# Fitting a nanobody to a cold-shock protein

A tryptophan sits on a strand of this target, a cold-shock protein from Alphaproteobacteria, sharing its surface with a tyrosine, phenylalanines and a scattering of charged residues. The binder is a 122-residue nanobody. Every structure and every effect on binding here comes from computational prediction, not from measurement.

Target sequence: MALGTVKWFSTTKGYGFIRPDEGARDIFVHITALRRSGLAGLVEGERVEFELTQDSEGKASATSLRLLASAPQDKGAPDPSGD

Starting nanobody: QVQLQESGGGSVQAGGSLTLSCAASGYTPYIIGMGWFRQAPGKENEGVAAIRLFDGATTYADSVKGRFTISRDNAKDTVYLRMNSLKPEDTAIYYCASEEPSPDGDPEFAYWGQGTQVTVSS

Numbering runs sequentially along each chain rather than following an antibody scheme. At the start, the nanobody's CDR1 loop lies against target Tyr15, Phe28 and Lys59, CDR2 meets the stretch around Lys13, and CDR3 crosses Trp8, Tyr15, Phe17 and Phe28. Each round changes the incumbent, the best design so far, and is judged against it.

## Round 1: Phe54Trp and Tyr111Arg

Predicted binding is improved. In CDR2, Trp54 keeps the phenylalanine's contacts with target Lys13, Gly14 and Ile31, and adds hydrogen bonds to the backbone of Thr12 and Lys13. In CDR3, Tyr111 only grazed the target, whereas Arg111 forms a salt bridge with its Glu57. Either change could explain the gain, and both are carried forward.

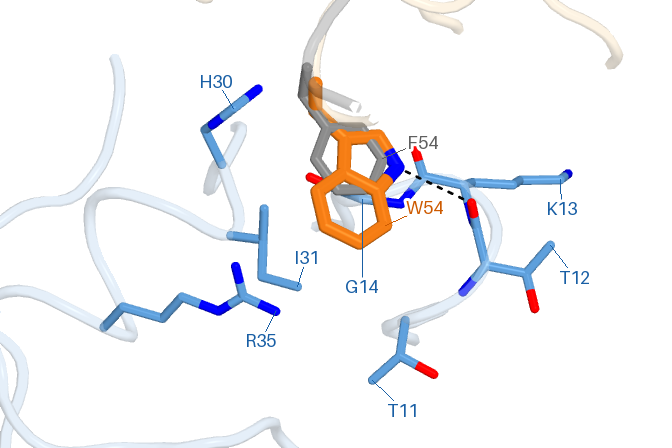
Phe54Trp near target Thr12, Lys13, Gly14 and Ile31, with the old side chain gray, the new one orange and target residues blue. Throughout, dashed lines are the polar contacts of just the one model drawn; a bond that most other predictions lack is treated as absent in the text.

## Round 2: Thr28Pro and Pro101Ser

Computed binding goes down sharply, and the nanobody can no longer be placed reliably. Its Thr28, in CDR1, had little contact, but Pro101 in CDR3 rested on target Tyr15, Phe17 and Phe28. Swapping that nonpolar ring for a small polar group is a plausible cause, though a new proline could also distort CDR1.

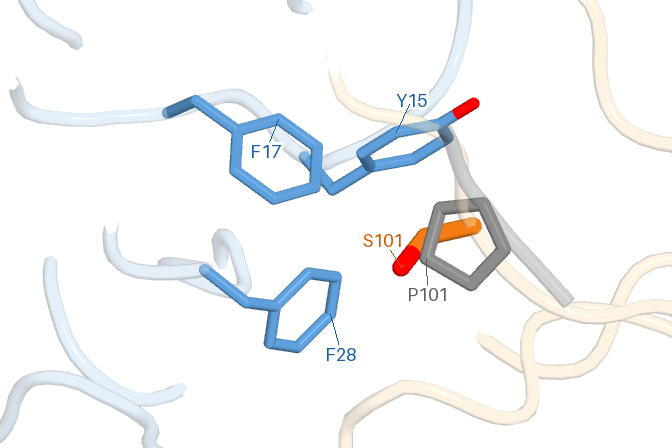
Pro101Ser beside target Tyr15, Phe17 and Phe28.

## Round 3: Asp55Glu

Computed binding goes up, giving a new incumbent. This CDR2 residue brushes target Thr12 before the change and both Thr12 and Lys13 afterward. Nearby, binder Trp54 gains contact with target His30 and Arg35, while binder Arg52 lets go of Thr12 and Lys13. The benefit may therefore be indirect, through a better-seated tryptophan.

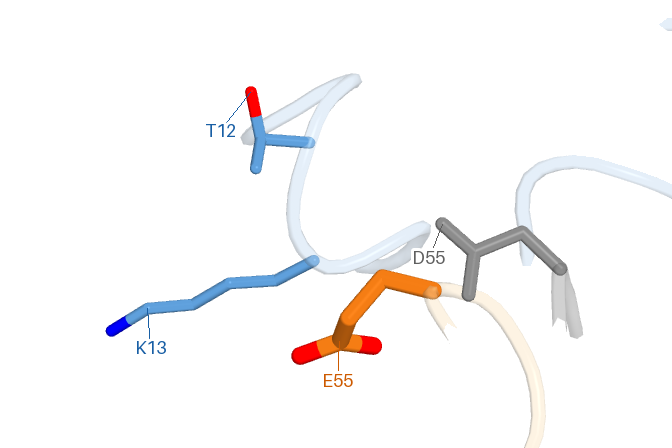
Asp55Glu next to target Thr12 and Lys13.

## Round 4: Pro103Thr and Asp104Arg

Predicted binding is greatly reduced. In CDR3, Thr103 keeps the proline's backbone hydrogen bond to target Trp8 and its contact with Phe17, but loses Asp26. Arg104 gives up the aspartate's salt bridge to target Lys7 and finds no lasting partner. Either loss could matter.

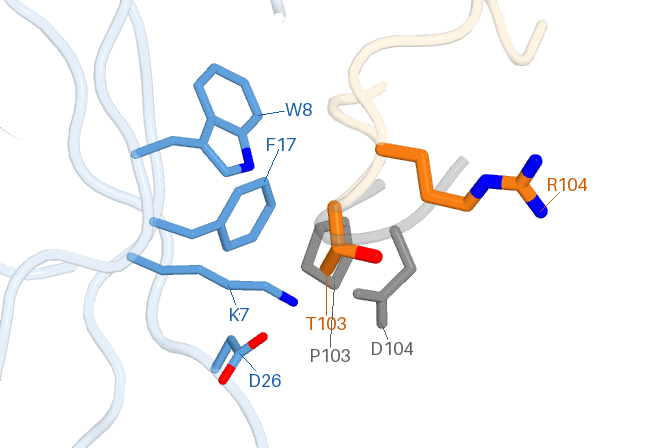
Pro103Thr and Asp104Arg with target Lys7, Trp8, Phe17 and Asp26.

## Round 5: Ser102His and Gly105His

This pair improves predicted binding and joins the incumbent. The contacts do not show why. In CDR3, His102 only skims target Trp8 and Phe17, as the serine did, and position 105 has no consistent partner before or after.

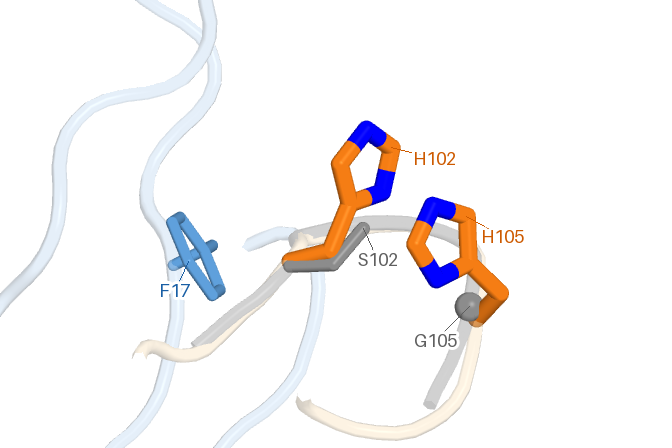
Ser102His and Gly105His, shown with target Phe17.

## Round 6: Tyr30Arg and Glu100Trp

Computed binding goes up, and both changes stay. In CDR1, Arg30 still lies against target Phe28 and Lys59, but turns the tyrosine's hydrogen bond with target Asp55 into a salt bridge and also bonds to the Ala60 backbone. Arginine suits such a spot, with a stem for packing and a charged tip. In CDR3, Trp100 trades the glutamate's salt bridge with target Lys59 for contact with Glu57. Neither change can be credited alone.

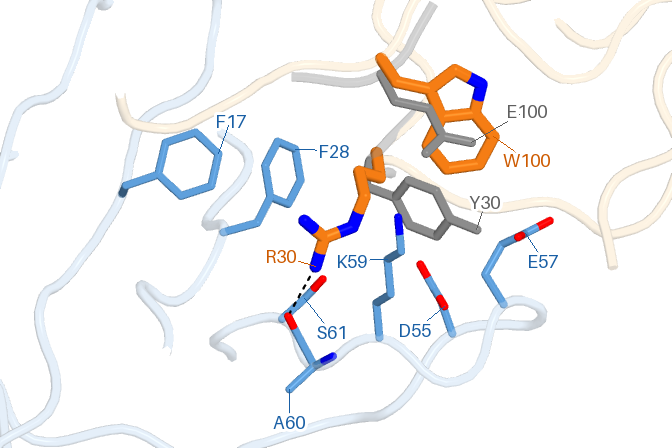
Tyr30Arg and Glu100Trp among target Phe28, Asp55, Glu57, Lys59 and Ala60.

## Round 7: Arg30Lys and Trp54Tyr

Predicted binding falls steeply, with no dependable model of the complex. Both swaps look conservative, yet lysine lacks the broad hydrogen-bonding tip that Arg30 offered target Asp55 and Ala60. Tyrosine is also smaller than Trp54, which spanned target Lys13, Gly14, His30, Ile31, Thr32 and Arg35. Shape may matter at either site.

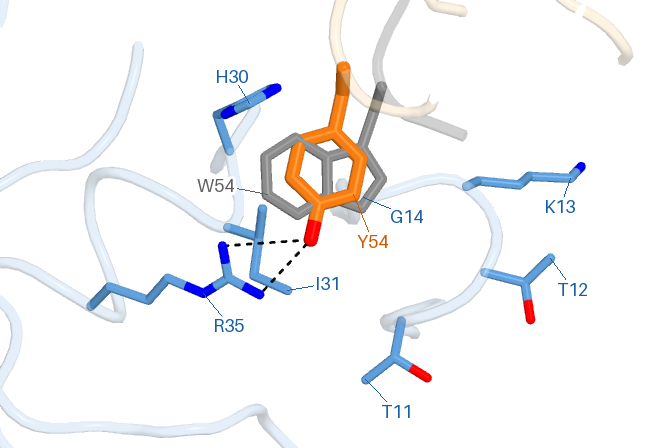
Trp54Tyr with target Lys13, Gly14, His30, Ile31 and Arg35.

## Round 8: Gly26Glu and Pro29Phe

Predicted binding is essentially unchanged, so the incumbent stands. In CDR1, Glu26 hydrogen-bonds to target Ser56, as the glycine's backbone did, but brings a negative charge near Glu57. Phe29 keeps the proline's contact with target His30 and adds Thr32, while binder Thr28 loses target Asp55. Gains and losses may cancel.

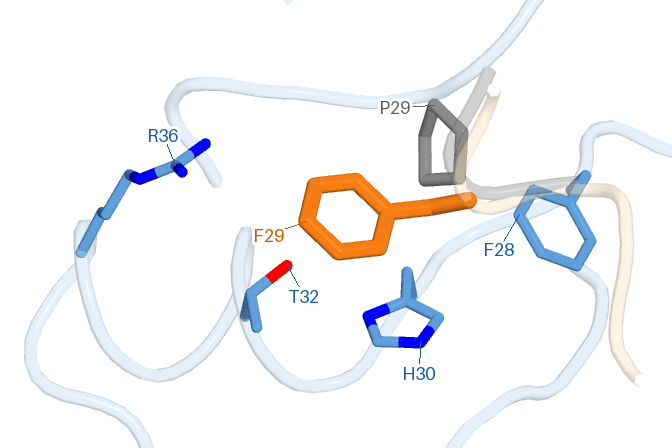
Pro29Phe near target Phe28, His30 and Thr32.

## Round 9: Pro107His

Computed binding goes down. Pro107, in CDR3, made only glancing contact with target Tyr15, and histidine makes no steady contact at all. Binder Pro103 and His105 pick up target Lys7 and Trp8, which suggests that the loop shifts. The proline may serve mainly to hold its shape.

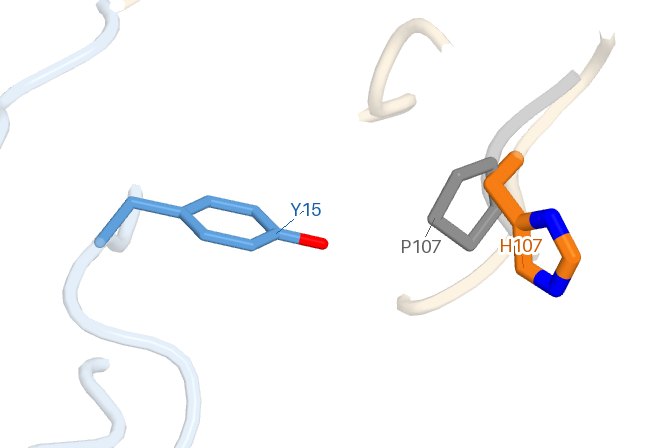
Pro107His beside target Tyr15.

## Round 10: Arg30Phe and Arg111Tyr

Predicted binding is reduced. Phe30 fits against target Phe28, Asp55, Lys59, Ala60 and Ser61, but cannot make arginine's salt bridge or hydrogen bond. Tyr111 touches and hydrogen-bonds to target Glu57 without pairing with its charge. Aromatic contact seems a poor exchange for a salt bridge at one or both positions.

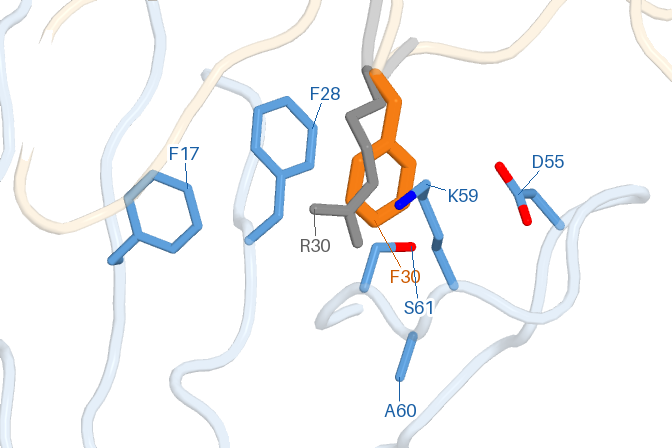
Arg30Phe among target Phe28, Asp55, Lys59, Ala60 and Ser61.

## Round 11: Gly26Tyr and Tyr27Leu

Predicted binding is improved, and the pair is carried forward. Where glycine offered a backbone hydrogen bond to target Ser56, Tyr26 lays its ring against that residue and hydrogen-bonds to Glu57. Its CDR1 neighbor Leu27 loses the old tyrosine's faint contact with Ser56. The contacts point toward Tyr26, though it is not tested alone.

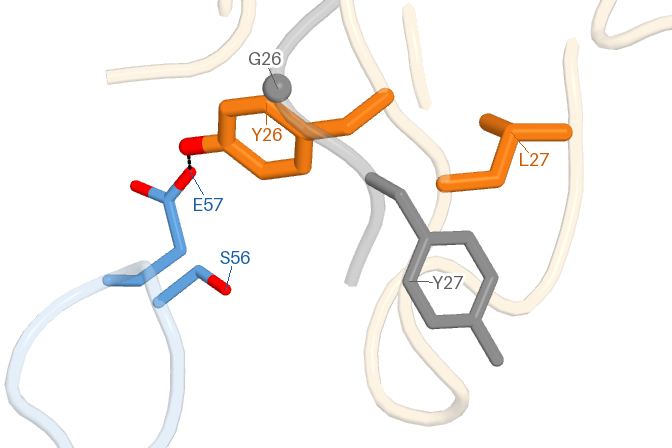
Gly26Tyr and Tyr27Leu by target Ser56 and Glu57, with the old binder laid onto the new pose.

## Round 12: Pro101Gln and Pro103Met

Computed binding drops a long way, and the complex becomes too uncertain to read. These CDR3 prolines covered target Tyr15, Phe17 and Phe28 and held a backbone hydrogen bond to Trp8. Flexible replacements probably sacrifice both the fit against aromatic rings and the loop's stiffness.

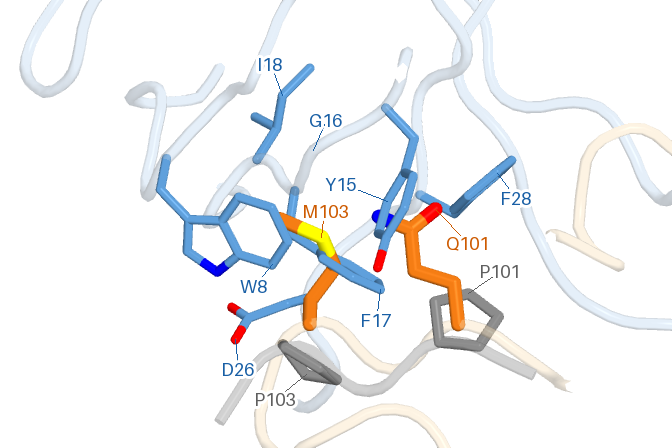
Pro101Gln and Pro103Met laid onto the incumbent's pose, near target Trp8, Tyr15, Phe17 and Phe28.

## Round 13: Pro103Lys

This single change greatly reduces predicted binding. Lys103 keeps the backbone bond to target Trp8 and the contacts with Phe17 and Asp26, but puts a positive charge near Lys7. Repulsion may contribute. Since variants with uncharged threonine or methionine here also fare badly, losing proline's rigid ring may be the shared problem.

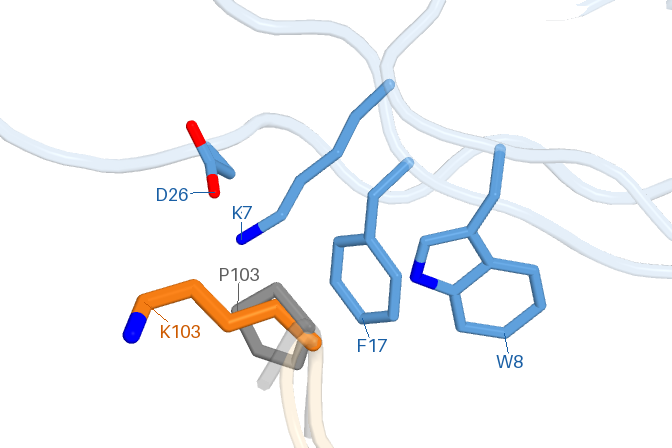
Pro103Lys with target Lys7, Trp8, Phe17 and Asp26.

## Round 14: Pro103Asn and Asp104Phe

Computed binding goes down heavily, leaving no trustworthy placement. Asparagine removes the ring that sat against target Phe17, and phenylalanine cannot replace the aspartate's salt bridge to Lys7. The result fits a need for Pro103 without isolating position 104.

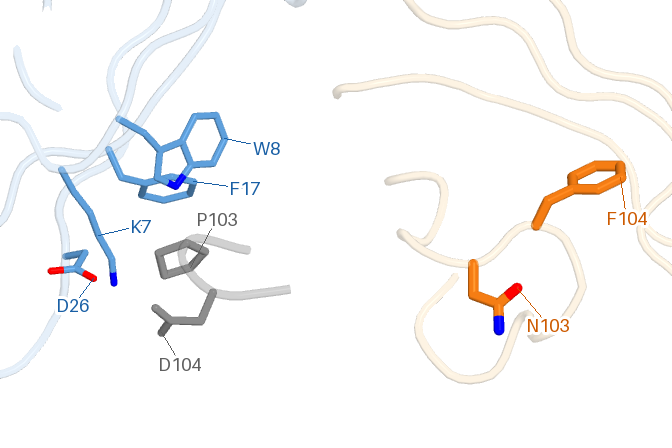
Pro103Asn and Asp104Phe laid onto the incumbent's pose, near target Lys7, Trp8, Phe17 and Asp26.

## Round 15: Glu55Ile and Asp104Glu

Predicted binding is much reduced. Glu104 preserves the salt bridge to target Lys7 and, like aspartate, sits near the negative Asp26. Ile55 skims target Thr12 and Lys13 just as glutamate did. The visible loss is at binder Trp54, which parts from target Gly14, Ile31 and Thr32. Position 55 may again be steering its neighbor, although the longer acid at 104 could share the blame.

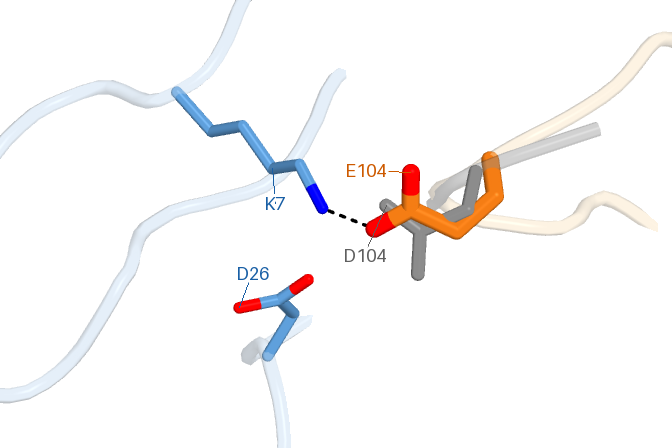
Asp104Glu near target Lys7 and Asp26.

## Round 16: Trp54Gln and Glu55Met

A large fall in computed binding follows. Gln54 reaches only target His30 and Ile31, giving up the tryptophan's contacts with Lys13, Gly14, Thr32 and Arg35. Met55 remains peripheral, near target Thr11 and Thr12. Losing the broad ring is the likelier cause, though the two changes are not separated.

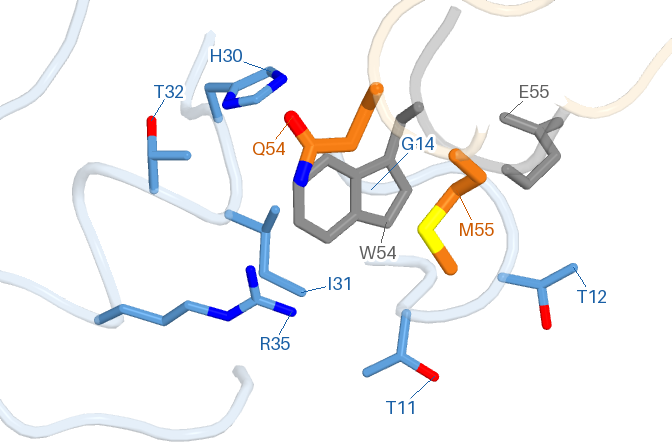
Trp54Gln and Glu55Met with target Thr12, Gly14, His30, Ile31 and Arg35.

## Round 17: Pro29Thr and Ile32Gly

Computed binding goes down markedly. In CDR1, Thr29 retains the proline's contact with target His30, but glycine has no side chain to replace Ile32 against target Tyr15. Binder Arg30 also loses a hydrogen bond to target Ser61. A new salt bridge from binder Asp106 to target Lys13 does not compensate for what is probably a gap and a looser loop.

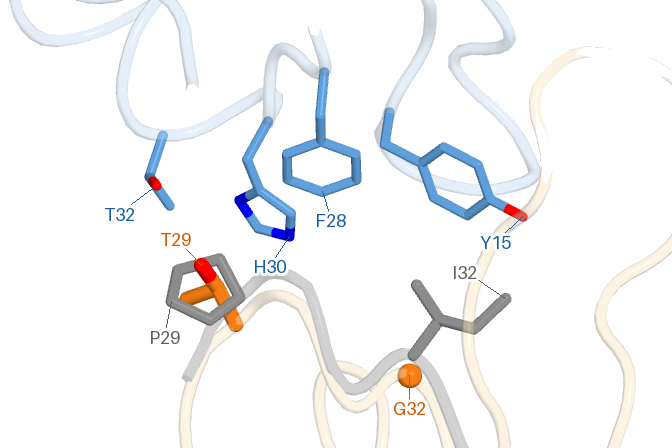
Pro29Thr and Ile32Gly near target Tyr15, Phe28, His30 and Thr32.

## The resulting design

The best design is the incumbent from round 11, carrying Gly26Tyr, Tyr27Leu, Tyr30Arg, Phe54Trp, Asp55Glu, Glu100Trp, Ser102His, Gly105His and Tyr111Arg. Its predicted binding is far better than that of the starting nanobody, and its interface is modelled with confidence.

Final nanobody: QVQLQESGGGSVQAGGSLTLSCAASYLTPRIIGMGWFRQAPGKENEGVAAIRLWEGATTYADSVKGRFTISRDNAKDTVYLRMNSLKPEDTAIYYCASEWPHPDHDPEFARWGQGTQVTVSS

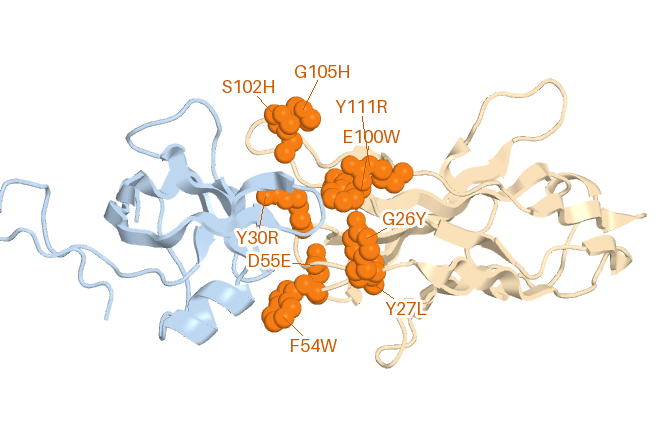
The final complex, with the target pale blue, the binder pale orange and side chains that differ from the start as orange spheres.

## What this target wants

The predictions favor compact, nonpolar side chains on the target's aromatic face: binder Pro101 over Tyr15, Phe17 and Phe28, Pro103 by Trp8 and Phe17, and Ile32 against Tyr15. They also favor a broad ring at binder position 54, where tryptophan reaches from target Lys13 to Arg35, with Glu55 as its neighbor.

Around that core, the favored designs match the target's charges. Binder Arg30 pairs with target Asp55, Arg111 with Glu57 and Asp104 with Lys7, while binder Tyr26 and Trp100 add aromatic contact at the Ser56–Glu57 loop. Many of these preferences rest on paired changes, so individual credit is uncertain.

On the same predictions, avoid replacing the CDR3 prolines, shrinking binder Trp54 or Ile32, trading both arginines for aromatics, or placing a positive charge beside target Lys7.